Side-chain swaps in a minibinder against a MarR family regulator

The target was a bacterial MarR family transcriptional regulator.

Target sequence: MAAMKKPAKKGSAGRKRRPSQADYEALSQFRYLIRCFLEFSQNAARAHGLTPRQHQALLAIRGYPDGKPVAIGDLAERLRIRHHTTVELVDRLSEAGLVERVIDPDDQRRVLLGLTNLADRHLAGLSAAHLDELSRIEPLLRQVLSRRAAR

Starting binder sequence: MDELQAWYDSLPESDQIKVRGLVAGLSAMLINGQVPLEEDARRAAVRENVRKHVEENPGLTPEGAAALEAYLNAVQERRARQLRAERAAQ

Predicted starting complex, target first:
């Protein structure tokens, strides 16, 4: 009497399981916390007399990685907007006395962006408040990540 | 200030987030010198911010707007006193 063999299992597509309810809750909570922070930031910028886009642009220039010079194309990429929209935004920032254009002395085809002293002062106060708000959110973010990790 | 803090604490979380944003923006204007520390200047900046906030939040009642303005004025007065003390110590 021949021993019955179980059919060979099909090759596994991987070990990744379907998302659990906890995974869905973590993703939902993460998106909620981001939305809350952005709403805080939008209200702070407007109360300060800046549009949210102006604030984002100033921060992207000031906080550009490694302190590298920032060209208009770099700003467009950081903000995820089109080049011509970025040019218009830079024009408005320049008119408000917040940004200045400087031609790169080593490459005259390149226009670099610098913040004025006025813009730096605006950012210092706003950034301190945003860091405080991040500190408020940090425990909630840890809770989201811990829920994910505990799986 | 106790009553105003209780008012803030009673707000839904979504409204508290907006109020913290208004405080942050208004305080930054005091810090950077955009708004003078004098009471009249501070109150004018608060009033203008509340006016804009009401436009953006049509469900806010006149009573809610008045409470918001009172809260923001109290917080800004405290910040102005802190800034005066810091500058006098420098």
């Amino acid at each position: 009497m021949a021993a019955m063999k179980k059919p060979a299992k099909k090759g596994s597509a991987g070990r990744k399981r379907r998302p659990s309810q906890a995974d869905y809750e973590a993703l939902s909570q993460f998106r909620y916390l981001i939305r809350c922070f952005l709403e805080f930031s939008q209200n702070a910028a407007r109360a300060h007399g800046l549009t949210p886009r102006q604030h984002q642009a100033l921060l992207a220039i000031r906080g550009y990685p490694d302190g590298k010079p920032v060209a208009i194309g770099d700003l467009a990429e950081r903000l995820r907007i089109r080049h011509h929209t970025t040019v218009e935004l830079v024009d408005r920032l320049s008119e408000a006395g917040l940004v200045e254009r400087v031609i790169d002395p080593d490459d005259q085809r390149r226009v670099l962006l610098g913040l004025t002293n006025l813009a730096d002062r605006h950012l210092a106060g706003l950034s301190a408040a945003h860091l405080d708000e991040l500190s408020r959110i940090e425990p909630l973010l840890r809770q989201v990540l811990s829920r994910r990790a505990a799986r | 200030m106790d009553e105003l803090q209780a008012w803030y604490d009673s707000l839904p979380e979504s409204d508290q987030i907006k109020v913290r944003g208004l405080v942050a923006g208004l305080s930054a204007m005091l810090i950077n010198g955009q708004v003078p520390l004098e009471e009249d200047a501070r109150r004018a900046a608060v009033r203008e911010n509340v006016r804009k906030h009401v436009e953006e939040n049509p469900g806010l009642t006149p009573e809610g707007a008045a409470a918001l303005e009172a809260y923001l004025n109290a917080v800004q007065e405290r910040r102005a006193r802190q800034l005066r003390a810091e500058r006098a110590a420098q």

All structures and binding effects described here were computed, not measured.

1. With Q34P, the binder's predicted hold on the target loosened greatly. Binder loop residue Q34 had only grazed target H48 and H122, and the variant could not be placed reliably. Such slight contacts hardly explained the loss, though proline may have constrained the loop unfavorably. The starting design remained the reference, the best so far.

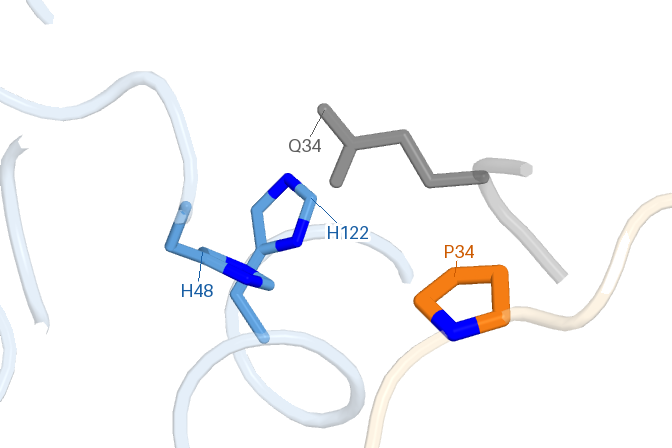
Q34P overlaid on the reference pose near target H48 and H122, with the old side chain gray, the new one orange and target residues blue. The close-ups each come from a single predicted structure, whose polar contacts are dashed; the text follows the consensus of the predictions, so the two can differ.

2. For predicted binding, I17W was beneficial. In binder helix 2, isoleucine had rested against target C36, E39 and F40. Tryptophan kept C36 and exchanged the others for L33, F37, E133 and I137, probably covering more hydrophobic surface. Elsewhere, binder L22 and L26 gained contacts, while N49 and K52 lost hydrogen bonds to the target backbone. This variant became the reference.

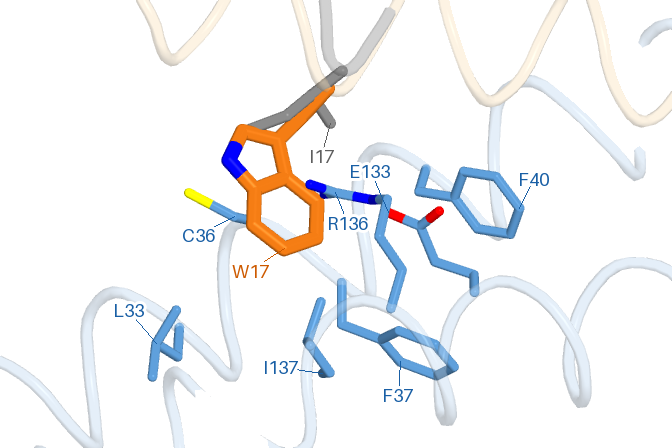
I17W among target L33, C36, F37, E133 and I137.

3. In silico, H53Q lowered affinity. The histidine in binder helix 3 had hydrogen-bonded to target R46, whereas glutamine merely brushed target N43. Binder K52 also lost its contact with R46, so a weaker grip around that arginine was a plausible cause. The swap was dropped.

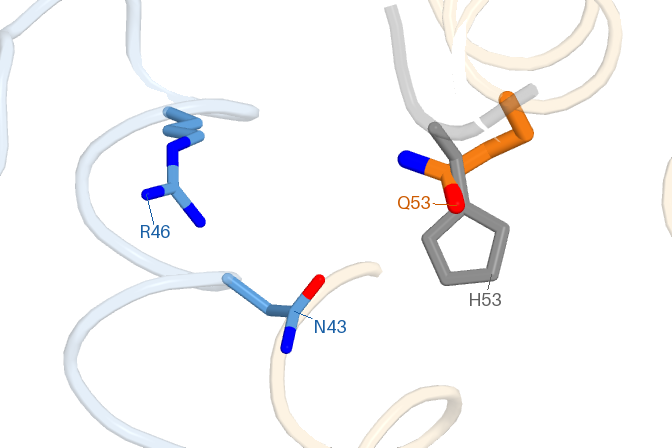
H53Q beside target N43 and R46.

4. With A28Q, the modelled hold was essentially unchanged. Both side chains lay against target G125 from binder helix 2, suggesting that there was room for a longer residue but little for its amide to gain. The reference kept alanine.

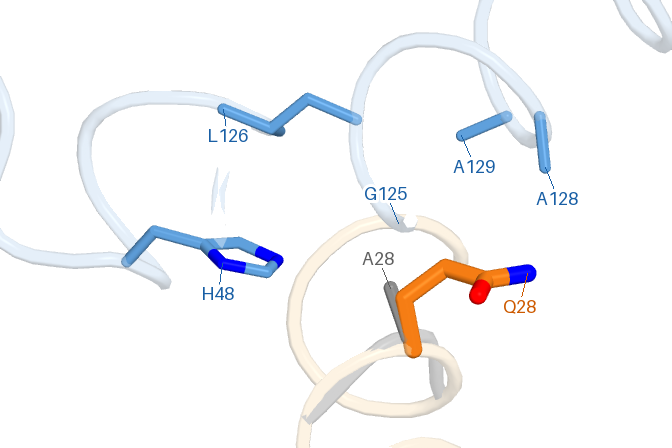
A28Q near target H48, G125 and L126.

5. Together, K18I and N49E were very harmful to predicted binding. In binder helix 2, lysine had lain against target E39 and N43, which isoleucine scarcely reached. In helix 3, glutamate retained asparagine's contact with target A47. Removing a positive charge beside E39 may have hurt, but neither swap was tested alone. Both were discarded.

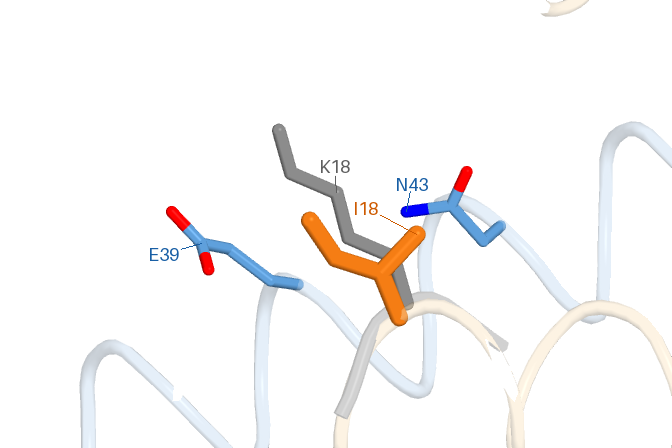
K18I beside target E39 and N43.

6. In silico, G21P with N49D sharply lowered affinity, and no dependable complex emerged. Binder G21 had sat near target F40, N43 and A44, and binder N49 against target A47. Proline lacks a backbone amide hydrogen and could have distorted helix 2, although the aspartate may also have contributed. Neither was kept.

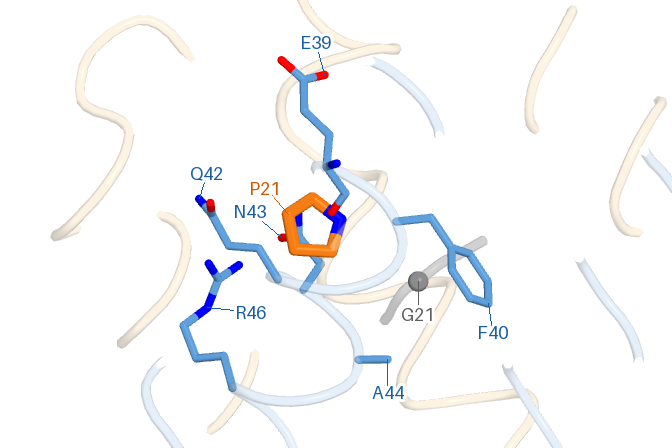
G21P overlaid on the reference pose near target F40, N43 and A44.

7. With Q34V and N49D, the predicted hold loosened. In the binder loop, valine still touched target H122 but gave up the hydrogen bond that glutamine made there in the reference. Aspartate stayed against target A47 and added a salt bridge to R46. An attractive new charge pair was therefore no guarantee of a better design, and the reference stood.

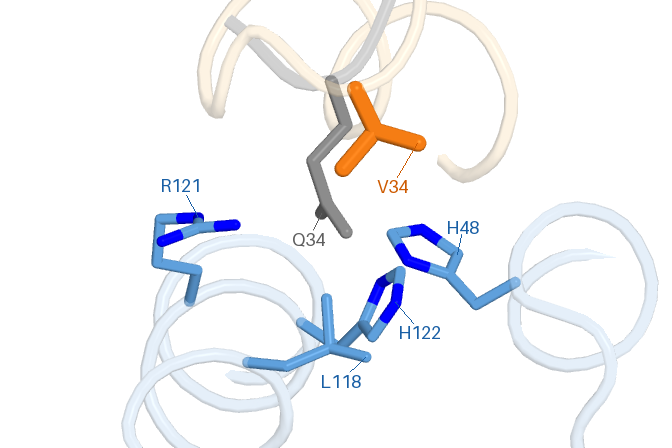
Q34V near target H48, L118, R121 and H122.

8. For computed binding, A24S was harmful. Alanine and serine both met target F40 from binder helix 2, but a hydroxyl probably suited the nonpolar ring less well than a methyl group did. Binder W17 also lost touch with target L33, and binder K52 with target R46. Alanine stayed.

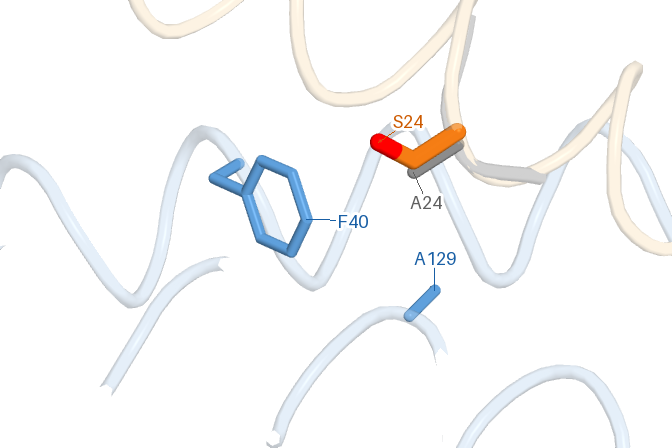
A24S beside target F40 and A129.

9. In silico, W17F with Q34L raised affinity. The smaller ring at binder position 17 retained target C36, E133 and I137 while releasing L33 and F37. In the loop, leucine lost the hydrogen bond to target H122 but lay against both H122 and R121, perhaps making good use of their carbon-rich surfaces. Neither swap could be credited separately, and both entered the reference.

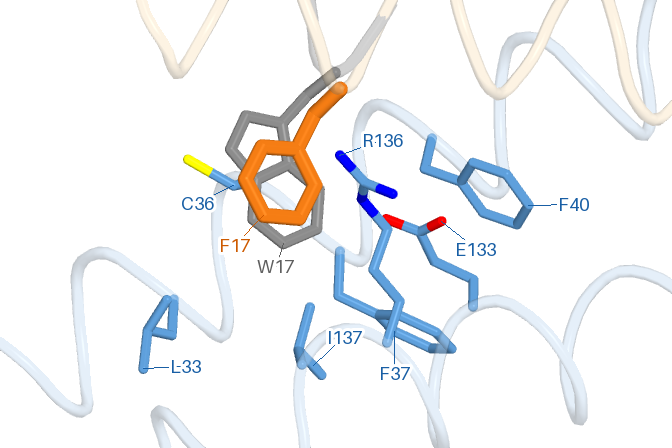
W17F among target L33, C36, F37, E133 and I137.

10. With R20Y and M29L, both in binder helix 2, the predicted hold weakened severely and the binding arrangement became uncertain. Arginine had contacted target F40 and R136 and formed a salt bridge with E133, while methionine had spanned target H48 and H122. Tyrosine removed a like charge near R136 but could not supply the bridge, and branched leucine may have fitted poorly. The pair was rejected.

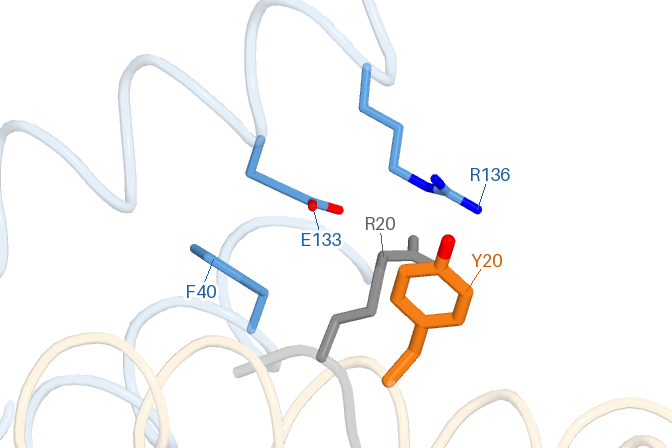
R20Y overlaid on the reference pose near target F40, E133 and R136.

11. For modelled binding, N32I was beneficial. Near the end of binder helix 2, isoleucine preserved a backbone hydrogen bond to target R121 and added packing against that residue. Binder L34 also reached target L118. The two nonpolar side chains plausibly formed a joint patch over L118 and the hydrocarbon stem of R121. This variant became the reference.

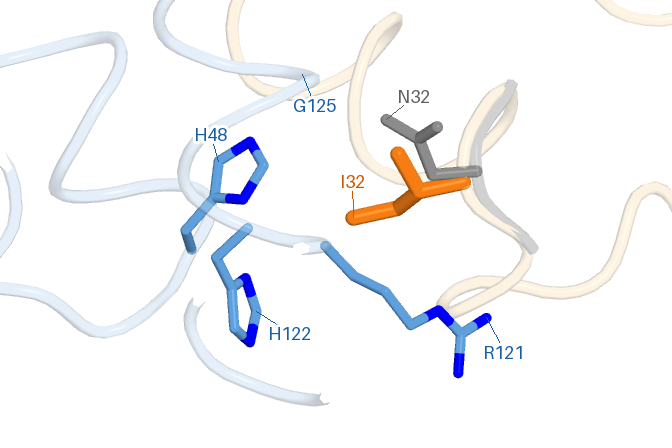
N32I near target H48, R121, H122 and G125.

12. In silico, F17I with A28G greatly lowered affinity. Binder position 17 lost target I137 and returned to its original partners C36, E39 and F40. Glycine at binder position 28 only skimmed target G125, where alanine had rested. Shorter reach and a more flexible helix could each have mattered. Neither swap was carried forward.

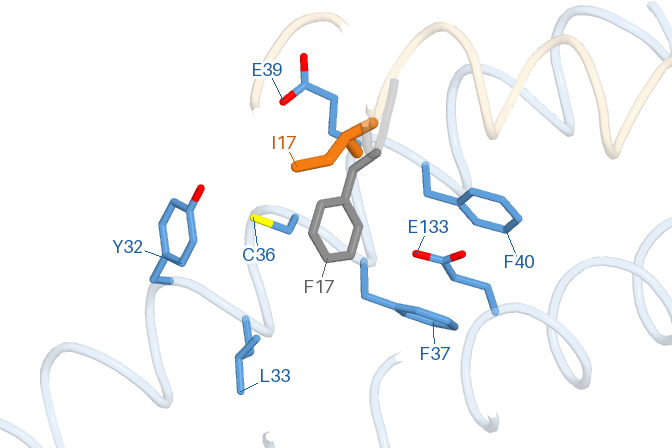
F17I among target C36, F37, E39 and F40.

13. With K52E, the predicted hold loosened drastically, leaving no trustworthy placement of the binder. The lysine in binder helix 3 had lain alongside target R46. Charge alone would have favored glutamate there, so this contact did not explain the result. Lysine was retained.

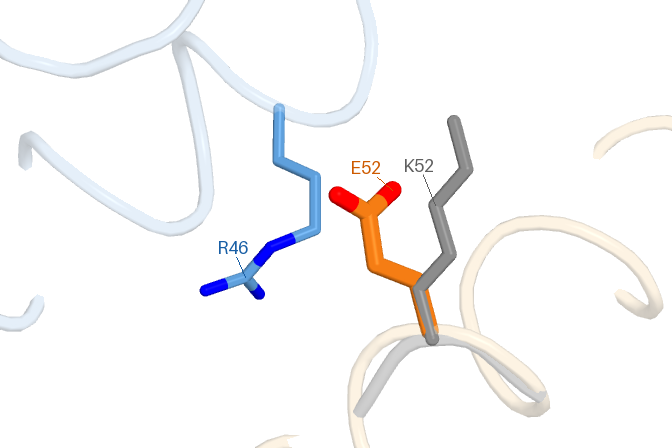
K52E overlaid on the reference pose beside target R46.

14. For predicted binding, K18H was harmful. In binder helix 2, histidine preserved lysine's contact with target E39 and the backbone hydrogen bond to target N43, and added hydrogen bonds to both. Because histidine is mostly neutral, these may not have repaid the loss of a positive charge near E39. The reference was unchanged.

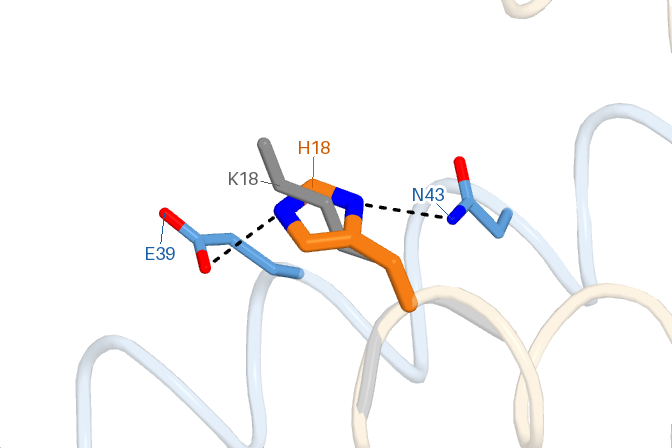
K18H beside target E39 and N43.

15. In silico, S14V with M29Q lowered affinity steeply. Early in binder helix 2, valine replaced serine's faint contacts with packing against target C36 and a backbone hydrogen bond to Y32. Glutamine kept target H48 and bonded to the backbone of A47, but left H122. Binder E13 lost its bond to target Y32, and binder L34 parted from target L118 and R121. Disruption around the histidines was one possible cause, and both swaps were dropped.

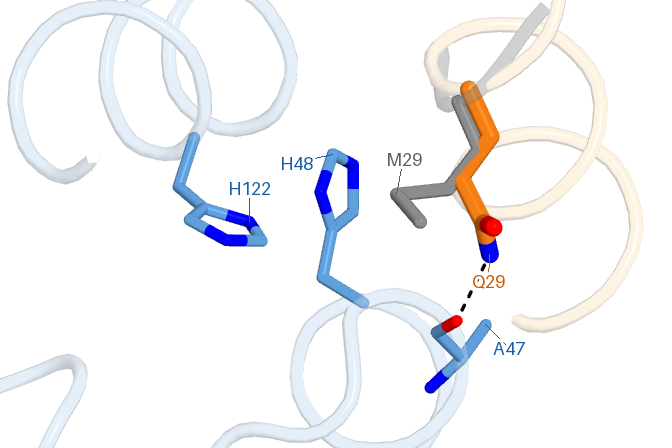
M29Q near target A47, H48 and H122.

16. With M29Y, the computed hold became much weaker. Tyrosine touched target H48 and H122 as methionine had, but binder G25 lost its backbone hydrogen bond to H48. Binder L34 also separated from target R121, and binder K52 from target R46. The rigid ring probably displaced neighbors that flexible methionine had accommodated, and the reference kept methionine.

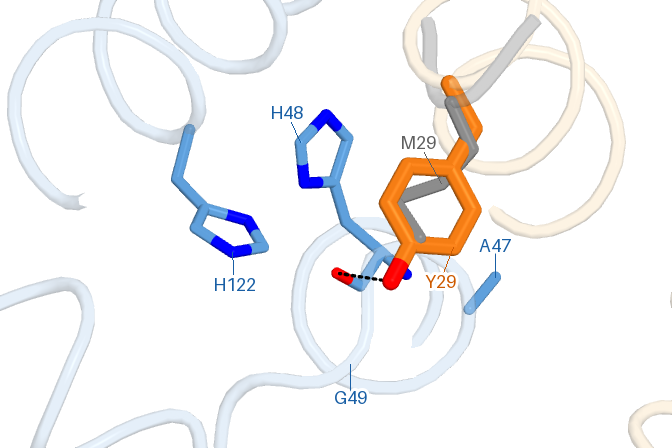
M29Y near target A47, H48, G49 and H122.

The best design was variant 11, which differed from the start by I17F, N32I and Q34L. It had a confidently modelled interface and was predicted to bind far better.

Final binder sequence: MDELQAWYDSLPESDQFKVRGLVAGLSAMLIIGLVPLEEDARRAAVRENVRKHVEENPGLTPEGAAALEAYLNAVQERRARQLRAERAAQ

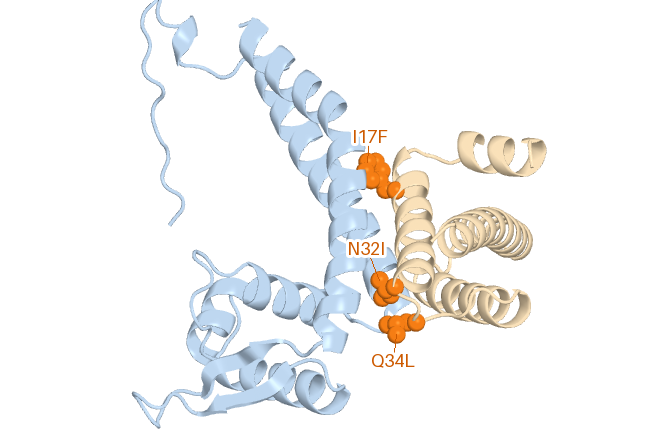
The final complex, with the target pale blue, the binder pale orange and side chains that differ from the start as orange spheres.

For this target, the predictions favored an interface carried by binder helix 2 and the following loop. They preferred an aromatic residue at binder position 17, reaching target C36 and I137, and nonpolar I32 and L34 over target L118, R121 and H122, although leucine was only tested with another swap. Between these patches, they favored keeping positive K18 by target E39, small nonpolar A24 against target F40, and flexible M29 against target H48 and H122. In binder helix 3, K52 and H53 near target R46 were best left alone. Support for keeping binder G21, N49 and R20, with its salt bridge to target E133, came only from paired swaps.

The predictions argued against proline at binder position 34 and probably 21, serine at 24, tyrosine at 29 and charge reversal at 52. New hydrogen bonds or salt bridges did not by themselves signal better predicted binding, especially when existing packing or a complementary charge was lost.